# Changing a Minibinder's Interface with a Nuclear Transport Factor 2 Family Protein

The target is a nuclear transport factor 2 family protein from Pseudomonadota.

Target sequence: MSMSRLPKGNSIIFIEVTKMTPGDIQEIKALNAKYNFSIDEGNAEAWAGCFTTDGAFNAAIEGETPKGTEQLKAFVPTGIATFGTMYHLTTNEIISVDGENASQKCYLQFFTKKDGAIDGFICVYDDWLKRENGAWKYSRRDVISKDRFSHLEV

Starting minibinder sequence: SDKIKELLKQLGKQFARAALLQMDLDANPGGLSKEERKEIEKELKEAKKKAKELIKKIKKEKQ

Predicted structure:
């Protein structure tokens, strides 16, 4: 009965289609790019808009972190003052979608230039996402730093 | 409100300070002495404490 291979393939296809949609994956990747350019360009409104209304950006171990649109917007100018020129480059996305919720893990290459020094960081983003008003948003984005390298000369 | 804007600016500074300190801890496992790590951890705890106090002030100012 070669039908067992075809129905098995059909079962696999059905499971994959219901749990992962190409449109959702593309939308979340677009969100990542919007996030990266928004923060690098100092666009507090656009950057905070990547998060849900009560979303959180966690760049430190547990405790107080920017939460909600107001605190997220306030972070952007102080981030620039602290880090200087920033470049966020994300890759290696692993995205899981389950209805109106999603998760992502990806690498971040984070580069800064301040006072003639260039620093580079290898970080991991751990993300929880949900749809808000029809758009994918981060409900929580955690940054886990892995490695740092810097140059004294620019 | 101008007072809330100033408190948010101060809060953002503590968030950015905490982020930088955490990155130093996570990204320099072999480049920090035990004493250096302890000092950074102390500064990180201070930044988190100040952030918590600022959040309370903002909530009170909005009442």
């Amino acid at each position: 009965m070669s039908m067992s291979r075809l129905p098995k393939g059909n079962s696999i296809i059905f499971i994959e289609v219901t749990k992962m949609t190409p449109g959702d994956i593309q939308e979340i990747k677009a969100l990542n790019a919007k996030y990266n350019f928004s923060i690098d360009e100092g666009n507090a409104e656009a950057w905070a808009g990547c998060f849900t209304t009560d979303g959180a950006f966690n760049a430190a171990i547990e405790g107080e972190t920017p939460k909600g649109t107001e605190q997220l917007k306030a972070f952007v100018p102080t981030g620039i003052a602290t880090f200087g020129t920033m470049y966020h480059l994300t890759t290696n996305e692993i995205i899981s979608v389950d209805g109106e919720n999603a998760s992502q893990k990806c690498y971040l290459q984070f580069f800064t230039k301040k006072d003639g020094a260039i620093d580079g960081f290898i970080c991991v983003y751990d993300d929880w996402l949900k749809r808000e008003n029809g758009a994918w948003k981060y409900s929580r984005r955690d940054v886990i730093s892995k490695d740092r390298f810097s140059h004294l000369e620019v | 409100s101008d007072k809330i804007k100033e408190l948010l600016k101060q809060l953002g500074k503590q968030f950015a300070r905490a982020a930088l300190l955490q990155m130093d801890l996570d990204a320099n496992p072999g480049g920090l002495s035990k004493e250096e790590r302890k000092e950074i951890e102390k500064e990180l705890k201070e930044a988190k404490k100040k952030a918590k106090e600022l959040i309370k002030k903002i909530k009170k100012e909005k009442q």

Every structure and every binding outcome described here was computed, and none was measured in a laboratory.

## The target-facing side of helix 1

The first mutant carried p.Gly12Glu/p.Met23Tyr, both in helix 1. Predicted call: much worse. In the parent sequence, the backbone of Gly12 hydrogen-bonded to the target's Thr78, and Met23 lay against the target's Phe83, Phe110, Phe121 and Ser145. The mutant could not be modelled in a trustworthy position, so its new contacts are unknown. Glycine has no side chain, and a large, charged one at position 12 may have been hard to accommodate. The parent sequence was kept.

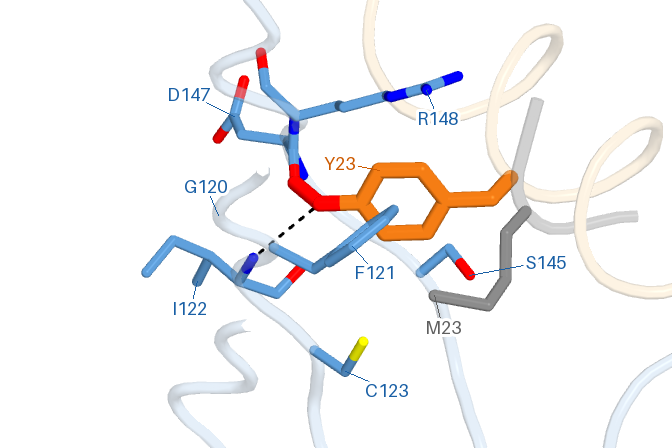
p.Met23Tyr near the target's Phe121, Ser145 and Arg148, with the old side chain in gray, the new one in orange and target residues in blue. Here and below, any dashes link polar atoms that lie close in one sampled model; the text follows the consensus of the predictions, so the two can differ.

For the binder in complex with the target, p.Ala16Tyr/p.Gln22Ile, again in helix 1, was predicted to be an affinity-reducing pair of changes. Ala16 had touched the target's Thr82. Gln22 had rested on Ala60 and Ile61, and its side chain had hydrogen-bonded to the backbone of Ile61. No reliable placement emerged for the mutant. Tyrosine is far bulkier than alanine, which may have been part of the problem. The parent sequence stayed in place.

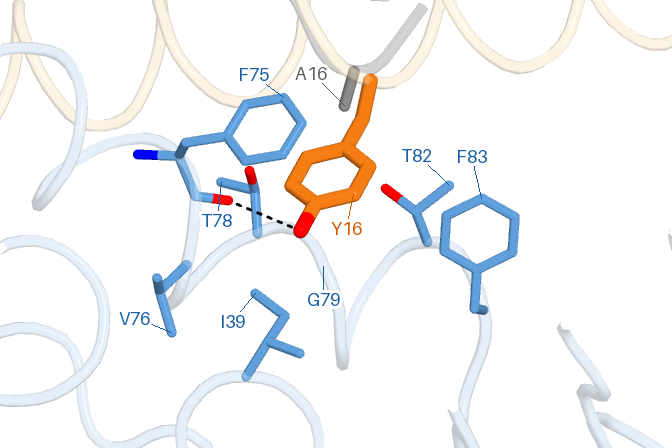
p.Ala16Tyr beside the target's Phe75, Thr78, Thr82 and Phe83.

The p.Gly12Ile/p.Ala18Val mutant was set against the parent sequence, and its predicted binding was far inferior. Gly12 supplied the backbone hydrogen bond to the target's Thr78, while Ala18 made only slight contact with the target's Ala60. The model again gave no dependable pose. Isoleucine is nonpolar where glutamate is charged, yet both add bulk at position 12, a possible common difficulty. The parent sequence did not change.

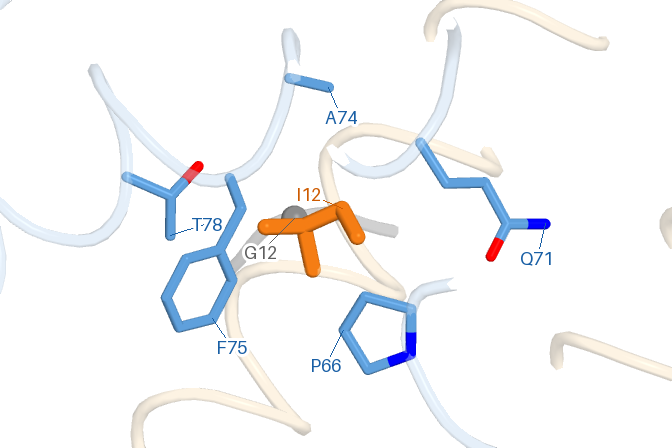
p.Gly12Ile near the target's Ala74, Phe75 and Thr78.

## Positions 15 and 27 of helix 1

When p.Phe15His/p.Ala27Gly was put into the binder, predicted affinity for the target rose. Phe15 had packed against the target's Glu64, Thr65, Pro66, Gln71 and Phe75. His15 kept Thr65, Pro66 and Phe75, and its side chain hydrogen-bonded to the backbone of Glu64. Ala27 had touched Asp147 and Arg148; Gly27 instead paired with Arg148, backbone to backbone. Histidine may suit its site as a compact aromatic ring that can also hydrogen-bond, but the two changes were not separated. This mutant became the parent sequence.

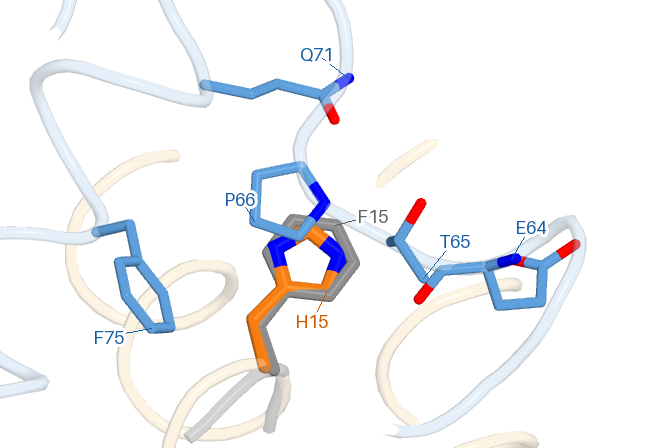
p.Phe15His among the target's Glu64, Thr65, Pro66 and Phe75.

## Positions 22 and 16 of helix 1

The single change p.Gln22Thr was predicted to leave the binder no more or less sticky toward the target. In the current parent sequence, Gln22 rested on the target's Ala60, and Thr22 did the same. The binder's Asp26 lost its contact with the target's Ser145, at no evident cost. Both side chains are polar and uncharged, so the swap may simply have been a mild one. The parent sequence was retained.

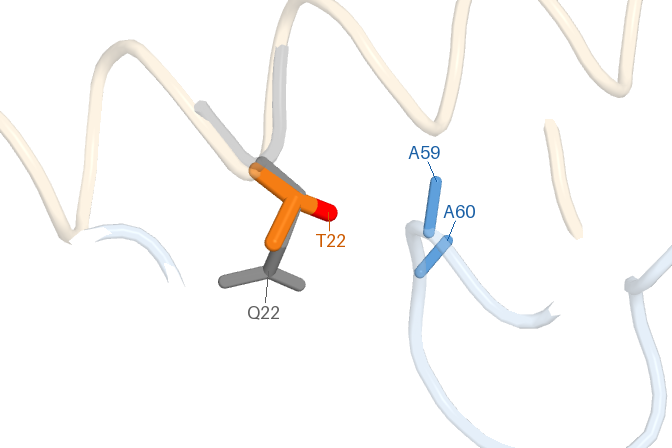
p.Gln22Thr beside the target's Ala59 and Ala60.

Next came p.Ala16Leu, alone. Predicted call: much worse. Ala16 had touched the target's Phe75 and Thr82; Leu16 touched both and added Thr78 and Phe83. Elsewhere, binder residues Leu8, His15 and Met23 gained contact with Gln71, Glu64 and Ser145 respectively. However, the Gly12 backbone bond to Thr78 disappeared, as did the contacts of Leu20 with Thr82 and Met23 with Phe83. The larger side chain may have displaced its neighbors. The parent sequence was kept.

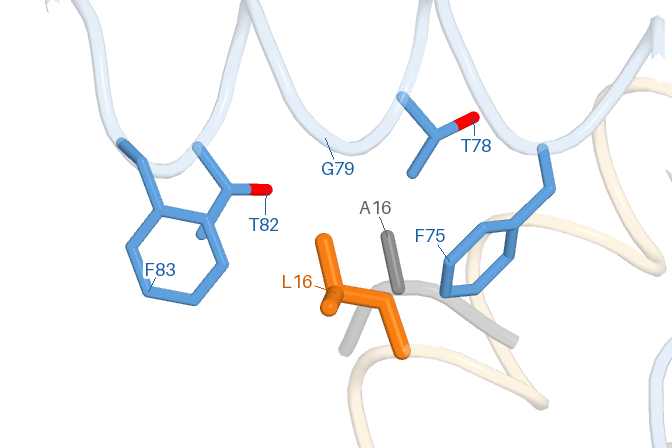
p.Ala16Leu against the target's Phe75, Thr78, Thr82 and Phe83.

For the binder in complex with the target, p.Ala16Ile/p.Asn28His, the second change being in the loop after helix 1, was predicted to be affinity-reducing. Ile16 reached the target's Phe75, Thr78, Gly79 and Thr82. Asn28 had only brushed Arg148, and His28 held no lasting contact, though the neighboring Pro29 now met Arg148. Gly12 lost its bond to Thr78, and Met23 lost Phe83 and Phe110. Added bulk at position 16 may again have disturbed the surrounding contacts. The parent sequence remained.

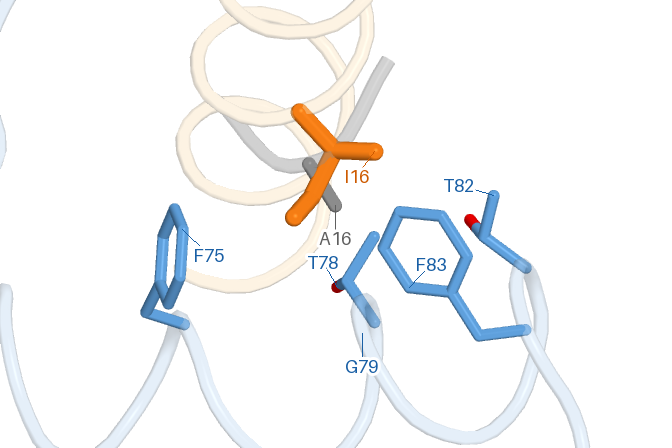
p.Ala16Ile near the target's Phe75, Thr78, Gly79 and Thr82.

## Across helix 1 and helix 2

The p.His15Trp/p.Ile55Glu mutant, with one change in each helix, was set against the parent sequence, and its predicted binding was far inferior. Trp15 preserved the side-chain hydrogen bond to the backbone of the target's Glu64 and the contacts with Thr65, Pro66 and Phe75, while adding Ile61 and Gln71. Ile55 had lightly touched Glu64 and Gln71; Glu55 placed a negative charge near the negative Glu64. That repulsion may have contributed. Binder residue Leu11 also lost Gln71. The parent sequence was unchanged.

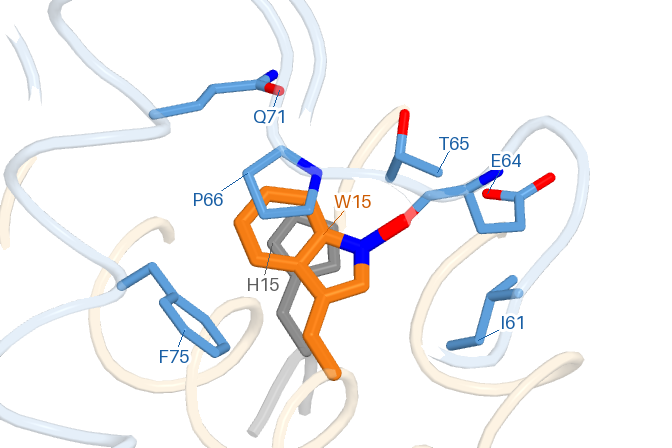
p.His15Trp among the target's Ile61, Glu64, Pro66, Gln71 and Phe75.

When p.Leu8Phe/p.Lys62Trp was put into the binder, predicted affinity fell sharply. These positions, in helix 1 and helix 2, both met the target's Glu70: Leu8 by packing, Lys62 through a salt bridge. No credible arrangement of the mutant was obtained, so the fate of either contact is uncertain. Tryptophan carries no positive charge to replace lysine's, a plausible part of the loss. The parent sequence was not replaced.

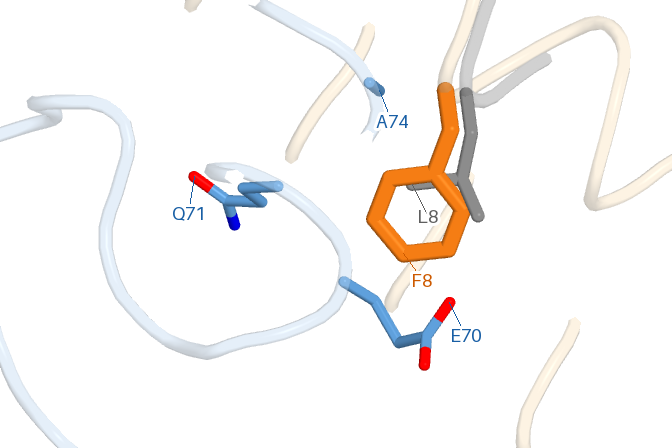
p.Leu8Phe near the target's Glu70, Gln71 and Ala74.

The changes p.Ala16Ile/p.Gln22Tyr, both in helix 1, were predicted to render the binder much less sticky toward the target. Ile16 again spread over the target's Phe75, Thr78, Gly79 and Thr82, and Tyr22 added Ile61 to Ala60. In helix 2, Lys48 gained a side-chain hydrogen bond to the backbone of Glu62 and contact with Gly63. Against this, Gly12 lost its bond to Thr78, Leu20 lost Thr82 and Met23 lost Phe83. Crowding by the larger side chains is a possible reason. The parent sequence stood.

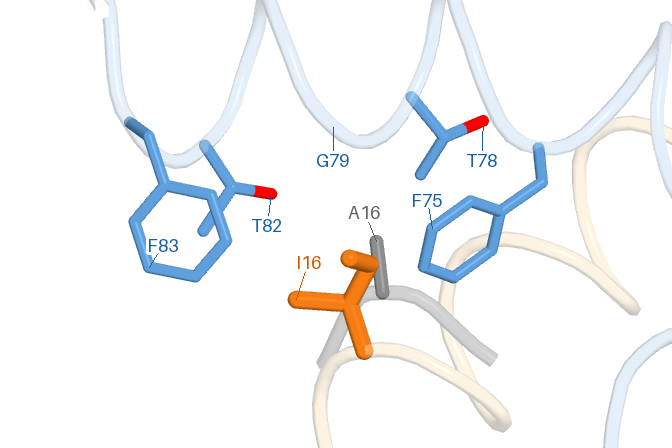
p.Ala16Ile, here from the mutant that also carried p.Gln22Tyr, beside the target's Phe75, Thr78 and Thr82.

## Position 20 and its neighbors

The next mutant had one change in helix 1, p.Leu20Lys. Predicted call: better. Leu20 had packed against the target's Thr82 and Phe83, and Lys20 kept both contacts, perhaps because lysine's long carbon chain can still lie against nonpolar surface. Elsewhere, Asn28 gained a hydrogen bond to Arg148, Lys48 one to the backbone of Ile61, and Ala51 a contact with Glu64. Asp24 lost its salt bridge with Arg148. The direct contacts alone do not explain the gain. This mutant became the parent sequence.

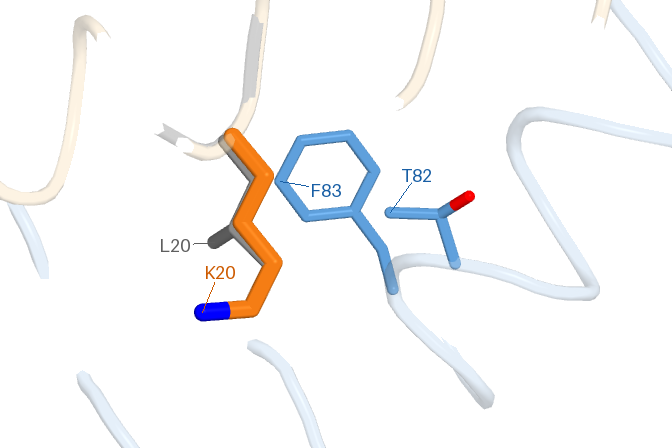
p.Leu20Lys against the target's Thr82 and Phe83.

For the binder in complex with the target, p.Gly12Ser/p.His15Tyr was predicted to be strongly affinity-reducing. Ser12 kept the backbone bond to Thr78, and its side chain added one to the backbone of Ala74. Tyr15 retained His15's contacts, added Ile61, and formed hydrogen bonds to Gln71 and to the backbone of Glu64 and Thr65. Meanwhile Ala16 lost the target's Phe75 and Thr78, and Asn28 lost Arg148. The richer contacts at the changed positions do not account for the result. The parent sequence was kept.

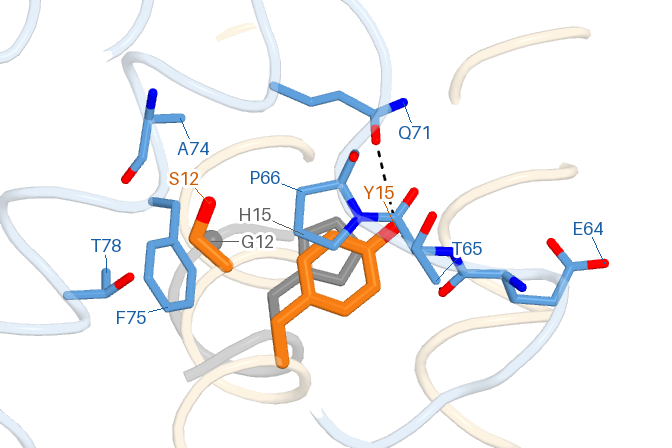
p.Gly12Ser/p.His15Tyr among the target's Glu64, Thr65, Gln71, Ala74 and Thr78.

The p.Ala16Asn/p.Asn28Tyr mutant was set against the parent sequence, and its predicted binding was far inferior. Ala16 had touched the target's Phe75, Thr78 and Thr82, and Asn28 had hydrogen-bonded to Arg148. The mutant's own position could not be modelled convincingly. Asparagine is both larger and more polar than alanine, which may have suited this partly nonpolar site poorly. The parent sequence carried on.

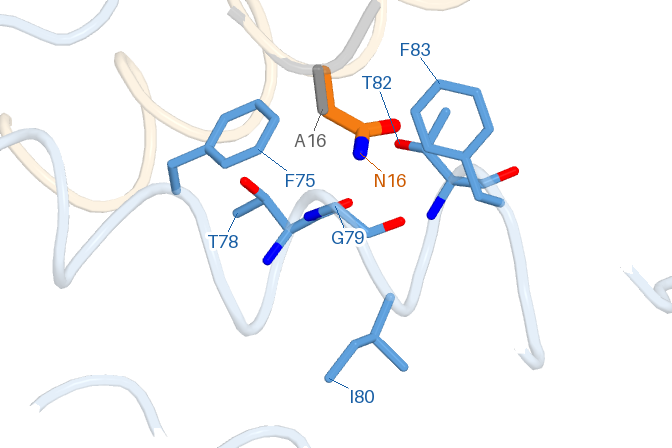
p.Ala16Asn, laid onto the earlier design's pose, near the target's Phe75, Thr78, Thr82 and Phe83.

## Position 11 and the end of helix 1

When p.Leu11Lys alone was put into the binder, predicted affinity fell sharply. Leu11 had packed on the target's Gln71. Lys11 hydrogen-bonded to Gln71 and to the backbone of Thr65, and Asp26 gained a bond to Ser145. Yet Ala16 lost Thr78, Gln22 lost Ala60, and Gly27 lost its backbone pairing with Arg148. Replacing a nonpolar side chain with a charged one may have cost more than the new bonds returned. The parent sequence was unchanged.

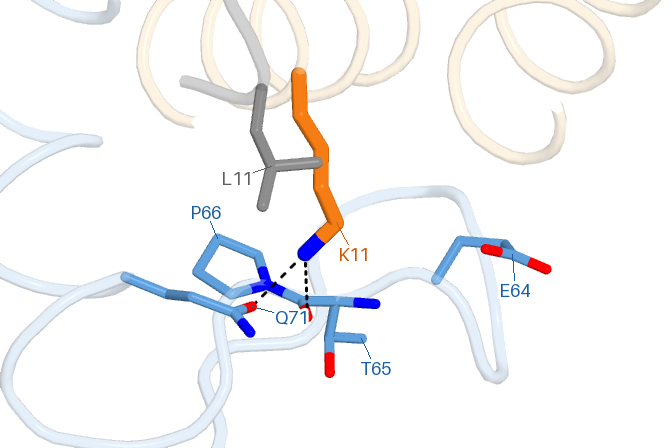
p.Leu11Lys near the target's Glu64, Thr65 and Gln71.

The changes p.Gly27His/p.Ala51Asn, in helix 1 and helix 2, were predicted to render the binder much less sticky toward the target. His27 packed on Phe121, Ser145, Asp147 and Arg148, with side-chain hydrogen bonds to Ser145 and to the backbone of Asp147 and Arg148. It lost Gly27's backbone pairing with Arg148. Asn51 exchanged alanine's packing on Glu64 for a hydrogen bond, while Lys48 lost its bond to the backbone of Ile61. Histidine's bulk may have been unwelcome, although its contacts alone would not suggest so. The parent sequence remained.

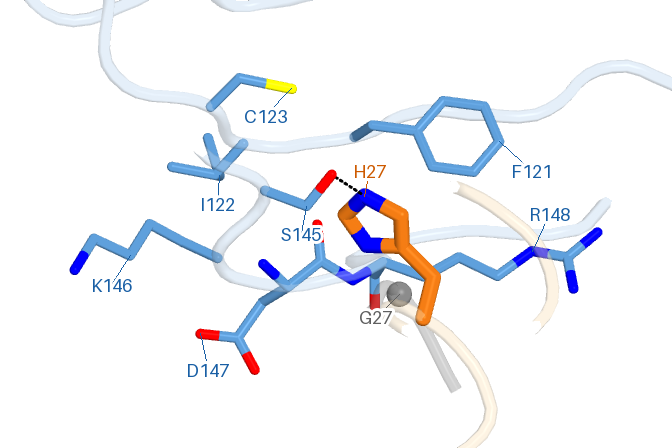
p.Gly27His beside the target's Phe121, Ser145, Asp147 and Arg148.

The single change p.Leu11Glu followed. Predicted call: worse. Glu11 still packed on the target's Gln71, and Asp24 regained its salt bridge with Arg148. Lys20, however, now sat near the like-charged Arg148, while Ala16 lost Phe75, Asn28 lost Arg148 and Lys48 lost the backbone of Ile61. With lysine and glutamate both disfavored here, charge of either sign may be a poor substitute for leucine. The parent sequence was retained.

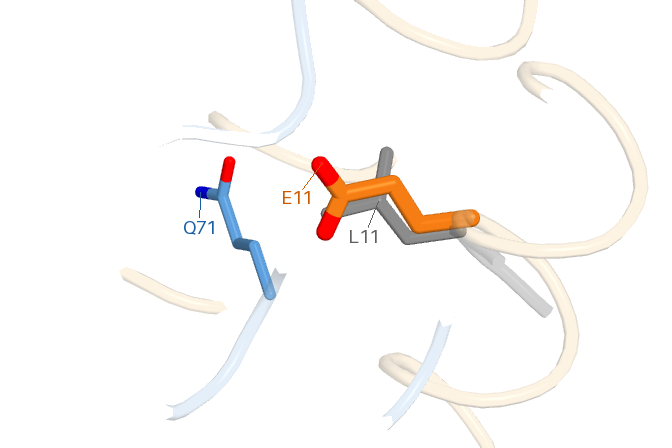
p.Leu11Glu facing the target's Gln71.

## The loop and helix 2

For the binder in complex with the target, p.Pro29Asn/p.Ile55Asn, in the loop and helix 2, was predicted to be affinity-enhancing. Pro29 had grazed the target's Asp147; Asn29 kept no stable contact. Ile55 had packed on Glu64, whereas Asn55 hydrogen-bonded to Gln71, a plausible match of two uncharged polar side chains. His15 gained a side-chain bond to the backbone of Thr65, and Asp24 regained Arg148. Ala16 lost Phe75, Asn28 lost Arg148, and Lys20 lay near Arg148. The changes were not tested apart. This mutant became the parent sequence.

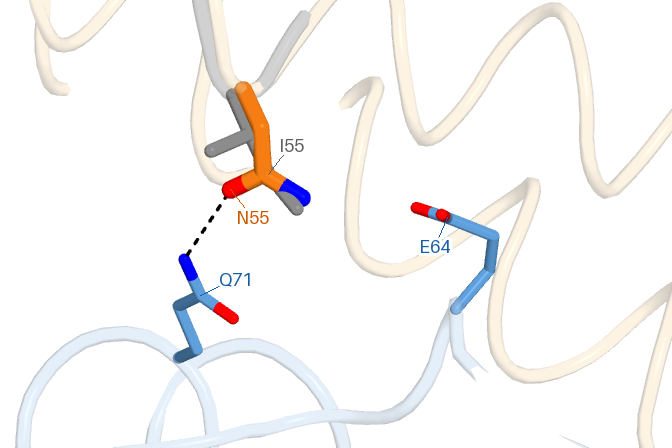
p.Ile55Asn near the target's Glu64 and Gln71.

The p.Leu8Ile/p.Lys48Met mutant was set against the parent sequence, and its predicted binding was inferior. Ile8 kept the target's Glu70 but lost Gln71. Met48 packed on Gly63 and Glu64 without lysine's hydrogen bond to the backbone of Ile61, which methionine's nonpolar side chain may be poorly suited to replace. His15 also lost its bond to the backbone of Thr65. The parent sequence was kept.

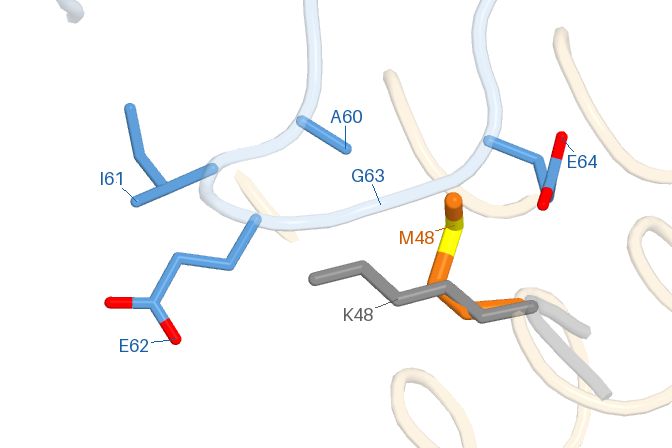
p.Lys48Met near the target's Ile61, Gly63 and Glu64.

The best design overall was therefore the mutant that introduced p.Pro29Asn/p.Ile55Asn, which also carried p.Phe15His, p.Ala27Gly and p.Leu20Lys. It was predicted to bind far better than the starting sequence.

Final minibinder sequence: SDKIKELLKQLGKQHARAAKLQMDLDGNNGGLSKEERKEIEKELKEAKKKAKELNKKIKKEKQ

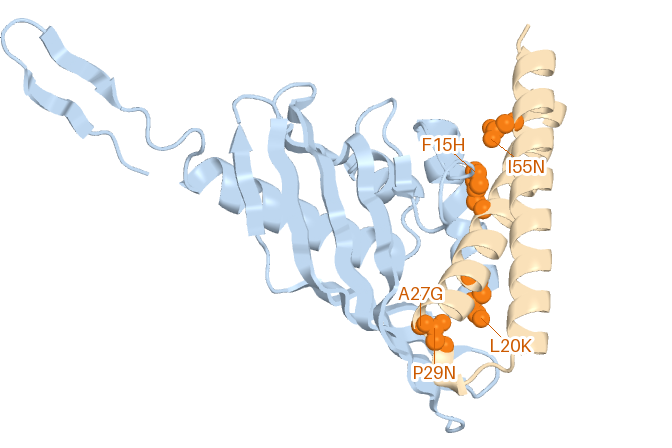
The whole final complex, with the target in pale blue, the binder in pale orange and the side chains that differ from the start as orange spheres.

## What this target wants from a binder

The predictions favor a helix 1 that sits close to the target. Position 16 should stay small and nonpolar: alanine outperformed every mutant with a leucine, isoleucine, tyrosine or asparagine there, and leucine was tested alone. Position 11 favors leucine over either charge. Position 20 accepts lysine against Thr82 and Phe83, while position 22 tolerates glutamine or threonine.

Other lessons are less certain because changes came together. Glycine looks preferable at 12, where its backbone meets Thr78, and at 27, where it pairs with Arg148. Histidine seems to suit 15 better than the larger aromatics, and methionine remains the safer choice at 23, facing the target's phenylalanines.

In helix 2, an uncharged polar residue at 55 looks promising near Gln71, whereas a negative charge there risks repulsion from Glu64. Lysine is favored at 48 for the backbone of Ile61 and at 62 for Glu70, with leucine at 8 beside it. Above all, extra contacts should not be mistaken for better binding: several mutants gained them and were still predicted to bind less well.